This site on the Paenibacillus LexA repressor asks an antibody to handle several kinds of chemistry at once: charged side chains, a hydrophobic patch, small hydroxyl groups on helices, and a loop with exposed backbone. Each polar group that binding takes out of water needs a new partner in return.

The target sequence is: METLTKRQGEVLVAIDGFIKSHQYPPTVKELSILMGFASTSTTHSLLIQLEKKGYIHREESKPRAMKVLCQT

The starting Fv is: VH: QVQLQQPGSELVRPGASVKLSCKASGYTFTDYETHWVKQRPGQGLEWIGNIDPGTGTTNYNEKFKRKATLTVDTSSNTAYMELSSLTSEDSAVYFCTVDNYAYWGQGTSVTVSS VL: DVVMTQTPLSLPVSLGDQASISCRSSQSLVNEFGITFLHWYLQKPGQSPKLLIYKVSNLASGVPDRFSGSGSGTDFTLKISRVEAEDLGVYFCSQSQEGRATFGGGTKLEIK

Predicted complex (target, then binder):
Amino acid sequence: METLTKRQGEVLVAIDGFIKSHQYPPTVKELSILMGFASTSTTHSLLIQLEKKGYIHREESKPRAMKVLCQT
Amino acid sequence: QVQLQQPGSELVRPGASVKLSCKASGYTFTDYETHWVKQRPGQGLEWIGNIDPGTGTTNYNEKFKRKATLTVDTSSNTAYMELSSLTSEDSAVYFCTVDNYAYWGQGTSVTVSS
Amino acid sequence: DVVMTQTPLSLPVSLGDQASISCRSSQSLVNEFGITFLHWYLQKPGQSPKLLIYKVSNLASGVPDRFSGSGSGTDFTLKISRVEAEDLGVYFCSQSQEGRATFGGGTKLEIK
């Protein structure tokens, strides 16, 4: 399992925390607001890395279609 | 260990352009939005805009849309801001900052000399 | 635009005094998830801003615990329990809701 950068780890923690408190995953926009990012493109880039490294699974065509596969 | 290296000063003529650099180290450049902030002497801090280095996507303060152009070079981990059509109002210190404004470069002092 | 208003503009103190700086925002800074992106910085002459407090009350790494932040909604306070010489300079509050920052006008902490 490839190691996460500090930022990538922070995003994974935010996703996991959101799922635990809401019982469904965040949207990209919600995650951007949670992280304080100005652009959803930043969030999207980080999600691509998390999926590439095997920590989440996403279906881009469906709302709220992600899940955590591996916690740090 | 996060470091943002900016040149100390630039002296430029009115009407010219200047391209300011911000070289990043100690973090993964494409993971963080890079923001630019202006500080005129004896005045507060004013957000200019930001850029996502992964996609090149930019957001600008309306006041700076026709003044500043933000770019990145991911091969050198460097963010750039070009300021055009310089006037005395552009004389200021310009900072780059990352990680939701947690880490700042030392700033570049731009002096527009008549 | 979210306007940040600081008071006072100048705060003369003696070393060892308690200091208190106020920051008010033009609108509530509580986002839909209950997070408040309100931060405090110290800027010394010729230097860049240094983060002291993030998200209202969290101390940044390496910041002494004589600094504390509090407040909610639109009203926020930075306190220094015992001012030391290294604390002198200009303090800024800022908000970074949705990633865009606006800054207070600054408060100069200086020896009287």

The structures and binding effects described here all come from computation, with no experiment behind them. Numbering is sequential along each chain and follows no antibody scheme.

At the start, heavy-chain CDR-H1 reaches from LexA Thr5 and Arg7 to the target loop around Ala38. CDR-H2 meets LexA Ser41, CDR-H3 meets LexA Arg7 and Met35, and light-chain CDR-L1 covers the patch around LexA Leu34. Each mutant is built on and compared with the baseline, meaning the best design so far.

Light-chain Phe33→Arg, in CDR-L1, is computed to be strongly unfavorable. The phenylalanine rests against LexA Phe18, Glu30, Ile33 and Leu34. Arginine might in principle pair with that glutamate, but the mutant has no reliable modelled pose. A charged side chain is probably a poor replacement for a ring on this mostly hydrophobic surface.

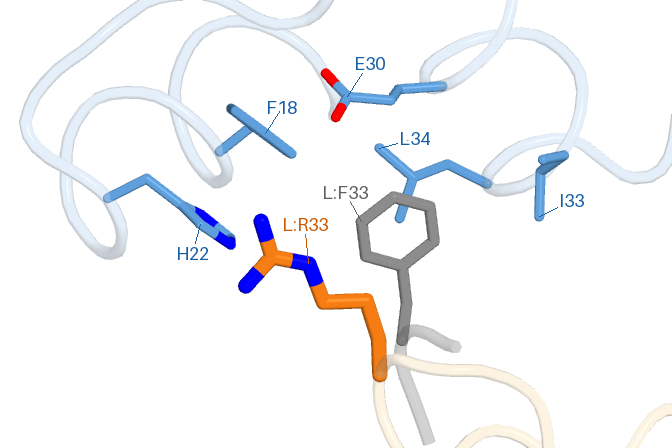
Light-chain Phe33→Arg is overlaid on the baseline pose, with the old side chain gray, the new one orange, and LexA Phe18, His22, Glu30, Ile33 and Leu34 blue. The close-ups each come from a single predicted structure, whose polar contacts are dashed; the text counts only contacts that most of the models share.

Heavy-chain Glu33→Asp, in CDR-H1, is also computed to be very unfavorable. The glutamate hydrogen-bonds to the backbone of LexA Ala38 and Ser39 and to Thr42, while lying against the target's Phe37, Ala38 and Thr42. The mutant cannot be placed with confidence. Since the charge is unchanged, the missing methylene is the likely problem.

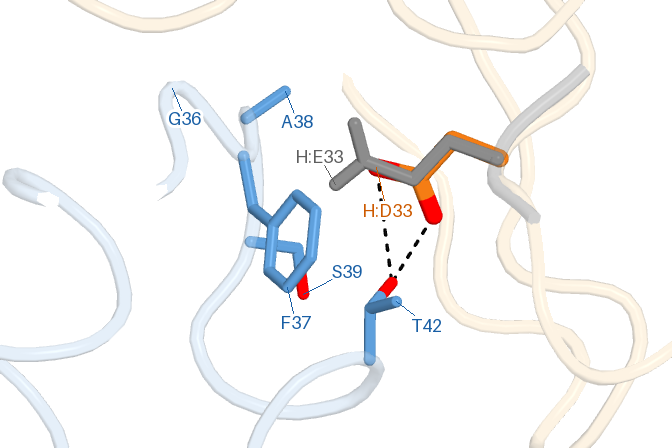
Heavy-chain Glu33→Asp is shown with LexA Phe37, Ala38, Ser39 and Thr42.

Pairing heavy-chain Asp31→His with light-chain Gly99→Ala gives a large unfavorable computed effect. The CDR-H1 aspartate hydrogen-bonds to LexA Thr5 and contacts its Arg7 and Leu46, while the CDR-L3 glycine just grazes LexA Gly36 through Ala38. Either a disturbed polar contact or crowding could be responsible, and the mutant's geometry is too uncertain to help.

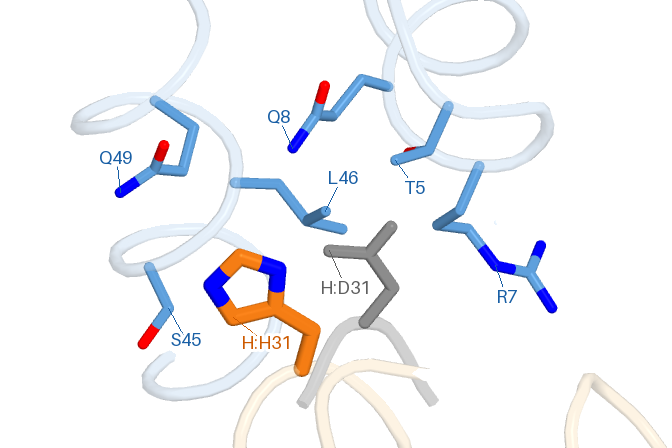
Heavy-chain Asp31→His appears beside LexA Thr5, Arg7, Gln8 and Leu46.

Heavy-chain Asn100→Lys with light-chain Asn31→Arg is computed to be highly unfavorable. The heavy-chain asparagine, in CDR-H3, bonds to the backbone of LexA Met35, and the light-chain one, in CDR-L1, touches LexA Ile33. No dependable complex emerges. Positive charge near LexA Arg7 is a plausible cause, though neither substitution is tested alone.

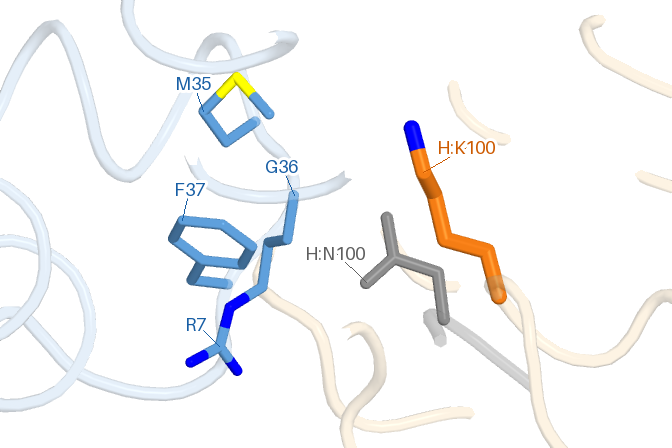
Heavy-chain Asn100→Lys is drawn with LexA Arg7, Met35, Gly36 and Phe37.

For heavy-chain Asp99→Phe, the computed result is strongly unfavorable. This CDR-H3 aspartate forms a salt bridge with LexA Arg7. Where the ring would sit is unresolved, but it cannot supply the charge for that pairing.

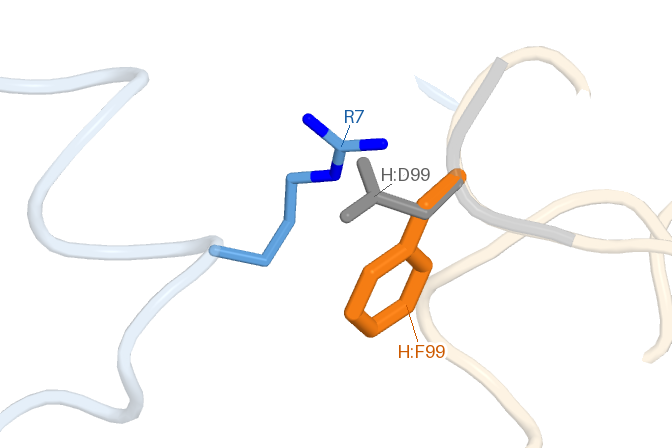
Heavy-chain Asp99→Phe is superimposed on the baseline pose next to LexA Arg7.

Together, heavy-chain Thr28→Ser and Asp31→Tyr are computed to be very unfavorable. Both original CDR-H1 residues engage LexA Thr5, the threonine by packing and the aspartate by a hydrogen bond, and the mutant's placement is uncertain. A ring again replaces the aspartate, which casts suspicion on that substitution without isolating it.

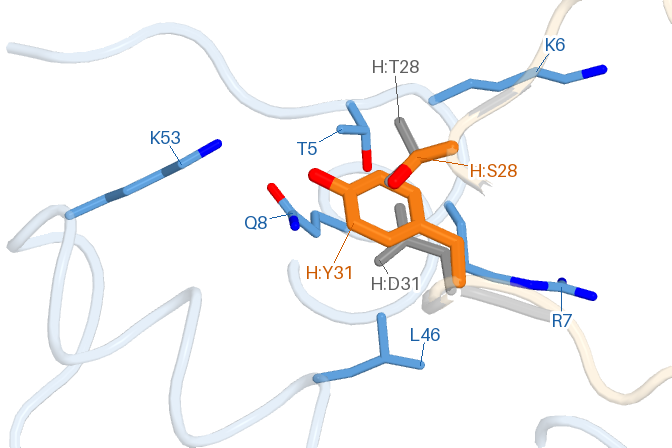
Heavy-chain Thr28→Ser and Asp31→Tyr are overlaid on the baseline pose near LexA Thr5, Arg7, Gln8 and Leu46.

Heavy-chain Thr55→Gln, in CDR-H2, is computed to be favorable. The threonine only brushes LexA Ser41 and Ser45, whereas glutamine hydrogen-bonds to Ser45. Nearby, heavy-chain Thr57 gains a hydrogen bond to LexA Ser41. The longer amide seems well suited to reaching this hydroxyl-rich helix face, and the mutant becomes the baseline.

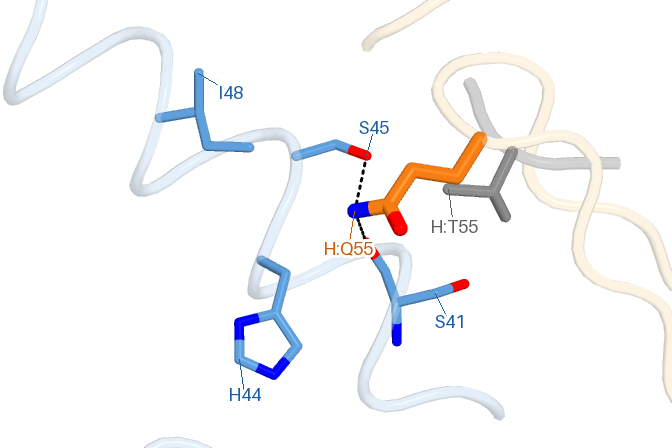
Heavy-chain Thr55→Gln is shown with LexA Ser41, His44, Ser45 and Ile48.

Heavy-chain Glu33→Arg comes out strongly unfavorable in the computation. No trustworthy arrangement replaces the glutamate's bonds to LexA Ala38, Ser39 and Thr42. A carboxylate accepts hydrogen bonds from backbone NH groups and hydroxyls, so the bulkier arginine, a donor, probably mismatches both the chemistry and the space.

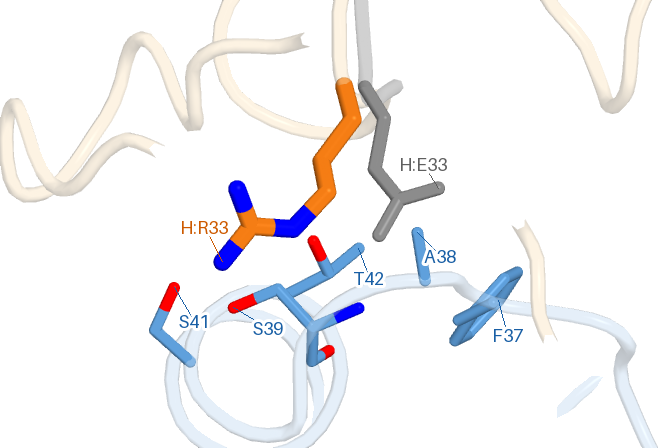
Heavy-chain Glu33→Arg is placed on the baseline pose among LexA Phe37, Ala38, Ser39 and Thr42.

Light-chain Phe37→Ile, in CDR-L1, is computed to be unfavorable by a wide margin. The ring lies against LexA Gly36, and the mutant yields no well-defined complex. Glycine leaves its backbone accessible, and a flat ring may cover it in a way that a shorter, branched side chain cannot.

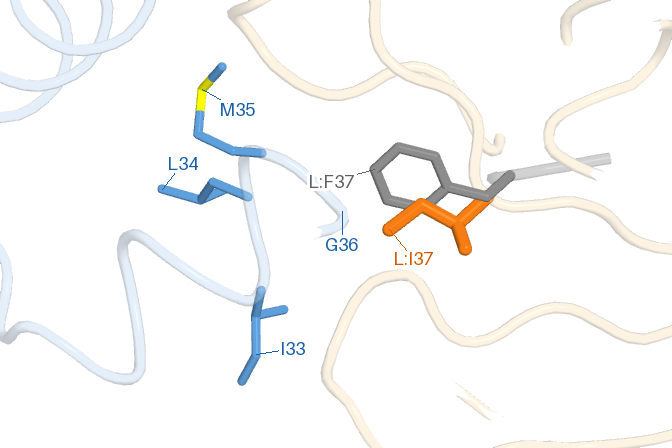
Light-chain Phe37→Ile appears with LexA Ile33, Leu34, Met35 and Gly36.

Heavy-chain Thr34→Ile plus the heavy-chain reversion Gln55→Thr is computed to be roughly neutral. Position 34, in CDR-H1, has no consistent target contact with either side chain. The restored threonine bonds to LexA Ser41 in place of Ser45, and heavy-chain Thr57 loses its bond to Ser41. Heavy-chain Asp31 shifts its packing from LexA Leu46 to Thr5, and heavy-chain Asp99 gains a salt bridge to LexA Lys6. These exchanges may cancel out. The baseline keeps heavy-chain Thr34 and Gln55.

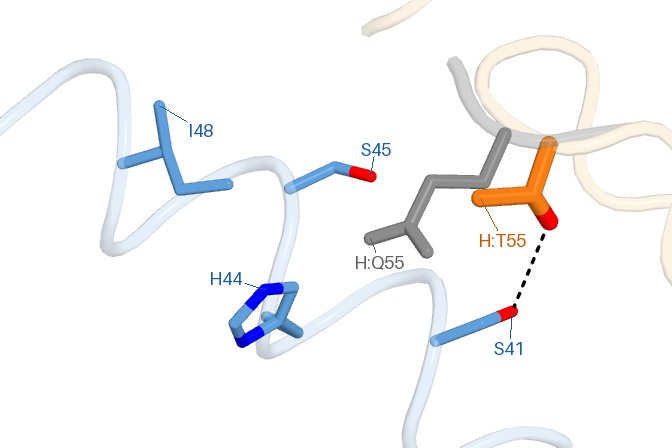
Heavy-chain Gln55→Thr is drawn beside LexA Ser41, His44, Ser45 and Ile48.

With heavy-chain Gly54→Pro, in CDR-H2, the computed change is favorable. Glycine hardly reaches LexA Ser45, while the proline ring packs against it. Proline also restricts the backbone, which may help hold the loop in its bound shape. This substitution is carried forward.

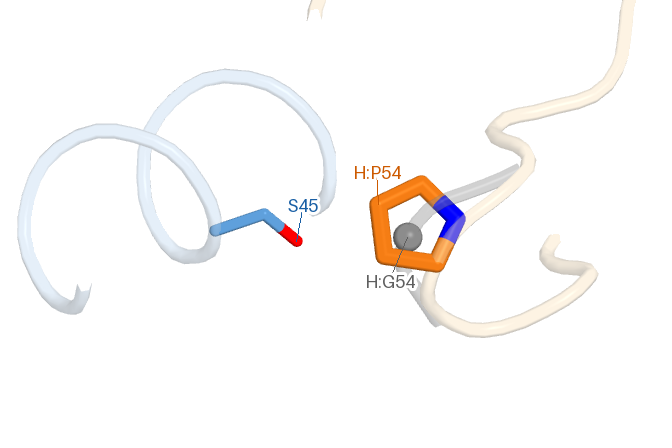
Heavy-chain Gly54→Pro is shown next to LexA Ser45.

Heavy-chain Asp99→Tyr is computed to be strongly unfavorable. The aspartate pairs with LexA Arg7 but also sits near the negatively charged LexA Glu10. Tyrosine packs against the arginine and hydrogen-bonds to the glutamate, which sounds like a fair trade. Taken with the phenylalanine result, however, the outcome suggests that the salt bridge is worth much more.

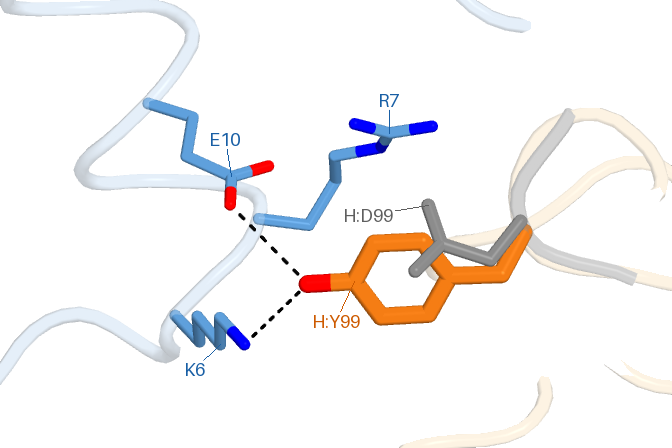
Heavy-chain Asp99→Tyr appears with LexA Lys6, Arg7 and Glu10.

Heavy-chain Thr28→Val makes essentially no computed difference. Both similarly shaped side chains rest on LexA Thr5, so the hydroxyl appears dispensable. The baseline retains threonine.

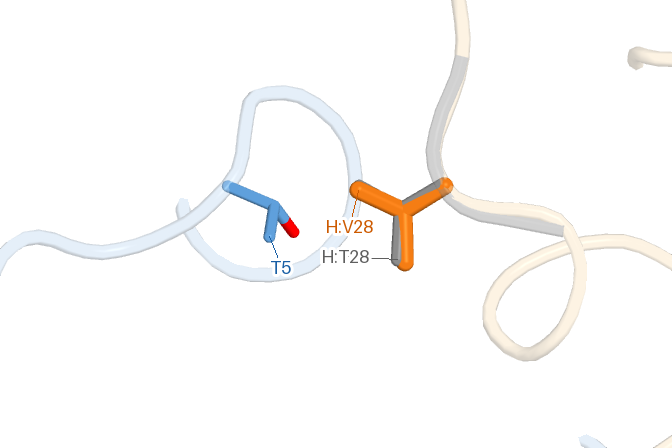
Heavy-chain Thr28→Val is drawn beside LexA Thr5.

The combination of heavy-chain Asn100→Glu and light-chain Val30→Leu is computed to be favorable. In this baseline the asparagine hydrogen-bonds to LexA Arg7 and the Met35 backbone. Glutamate instead gives that arginine another salt bridge and lies against LexA Phe37. Light-chain position 30, in CDR-L1, makes no lasting contact before or after, although neighboring Asn31 loses touch with LexA Ile33. The new charge pair is the likelier cause and fits the earlier lysine result, but it is not isolated. Both substitutions enter the baseline.

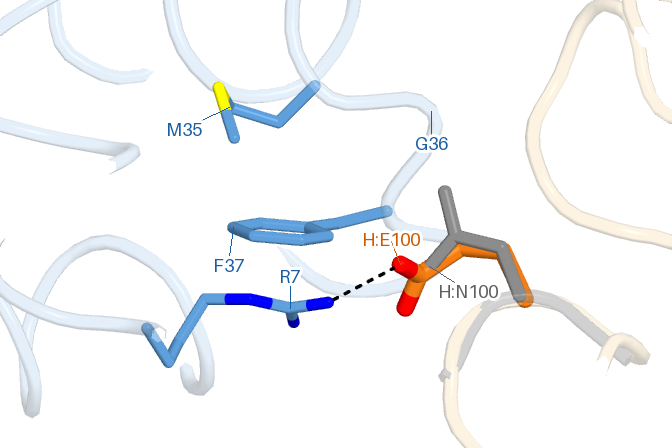
Heavy-chain Asn100→Glu is shown with LexA Arg7, Met35, Gly36 and Phe37.

Light-chain Gly99→Ile has a very unfavorable computed effect. The glycine skims LexA Gly36, Phe37 and Ala38, and the mutant cannot be reliably positioned. There may be no room for a side chain, or CDR-L3 may need glycine's backbone freedom. Either would also fit the earlier alanine-containing mutant.

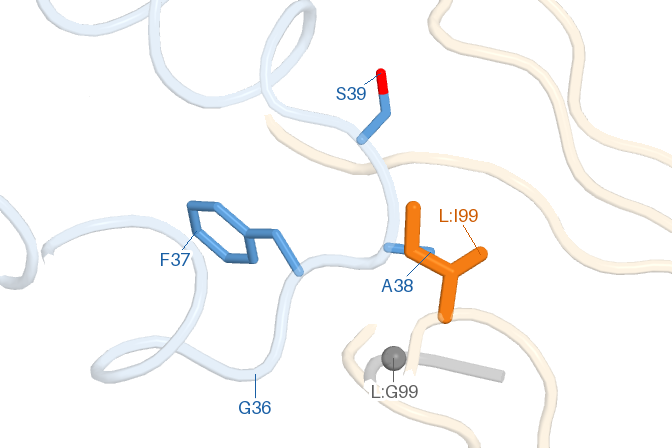
Light-chain Gly99→Ile is overlaid on the baseline pose by LexA Gly36, Phe37, Ala38 and Ser39.

Heavy-chain Asp31→Glu with heavy-chain Glu33→Asp is computed to be unfavorable. The new glutamate keeps its predecessor's bonds to LexA Thr5 and Gln8, adds packing on Thr5, and bonds to LexA Arg7 through its own backbone. The new aspartate keeps the bonds to LexA Ala38, Ser39 and Thr42 but loses the packing on Phe37, Ala38 and Thr42. Heavy-chain Thr28, Asp52 and Pro54 also lose their packing against the target. A looser fit may thus outweigh the preserved hydrogen bonds, and neither substitution is kept.

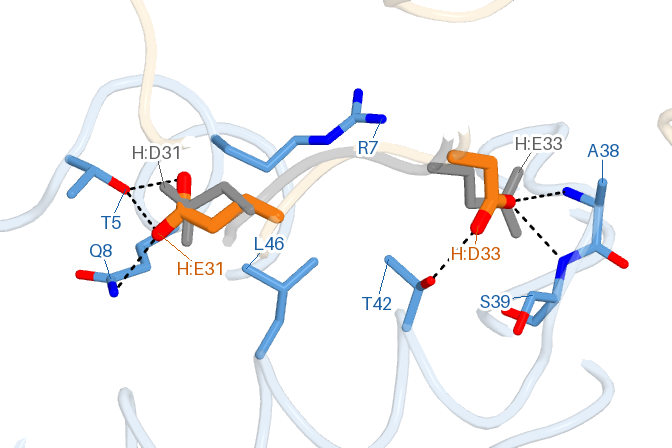
Heavy-chain Asp31→Glu and Glu33→Asp appear with LexA Thr5, Arg7, Gln8, Ala38, Ser39 and Thr42.

The best design overall carries heavy-chain Gly54→Pro, Thr55→Gln and Asn100→Glu with light-chain Val30→Leu, and is computed to be far more favorable than the start.

Its sequence is: VH: QVQLQQPGSELVRPGASVKLSCKASGYTFTDYETHWVKQRPGQGLEWIGNIDPPQGTTNYNEKFKRKATLTVDTSSNTAYMELSSLTSEDSAVYFCTVDEYAYWGQGTSVTVSS VL: DVVMTQTPLSLPVSLGDQASISCRSSQSLLNEFGITFLHWYLQKPGQSPKLLIYKVSNLASGVPDRFSGSGSGTDFTLKISRVEAEDLGVYFCSQSQEGRATFGGGTKLEIK

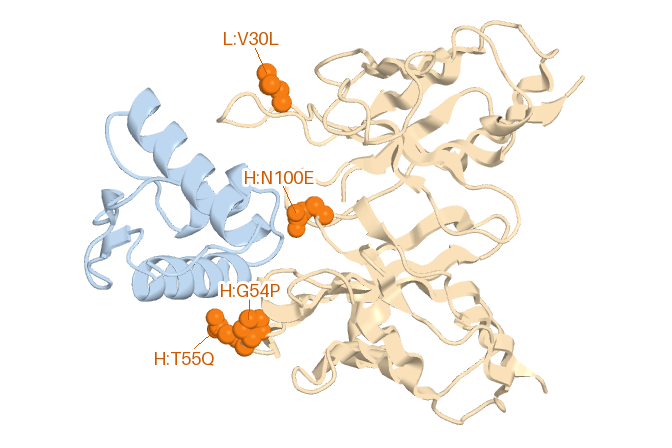
The final complex shows LexA in pale blue and the Fv in pale orange, with side chains that differ from the start as orange spheres.

For this target, the predictions favor acidic side chains facing LexA Arg7, namely heavy-chain Asp99 and probably Glu100. They favor glutamate at heavy-chain position 33, long enough both to hydrogen-bond and to pack at the target loop, and they support heavy-chain Asp31, although it is changed only in pairs. Against LexA Ser41 and Ser45, they prefer heavy-chain Pro54 followed by a hydrogen-bonding residue such as Gln55. Light-chain Phe33 and Phe37 are best kept aromatic, and light-chain Gly99 left without a side chain. The predicted liabilities are positive charge at the target loop or hydrophobic patch, rings in place of the interface acids, and conservative-looking swaps that give up close packing.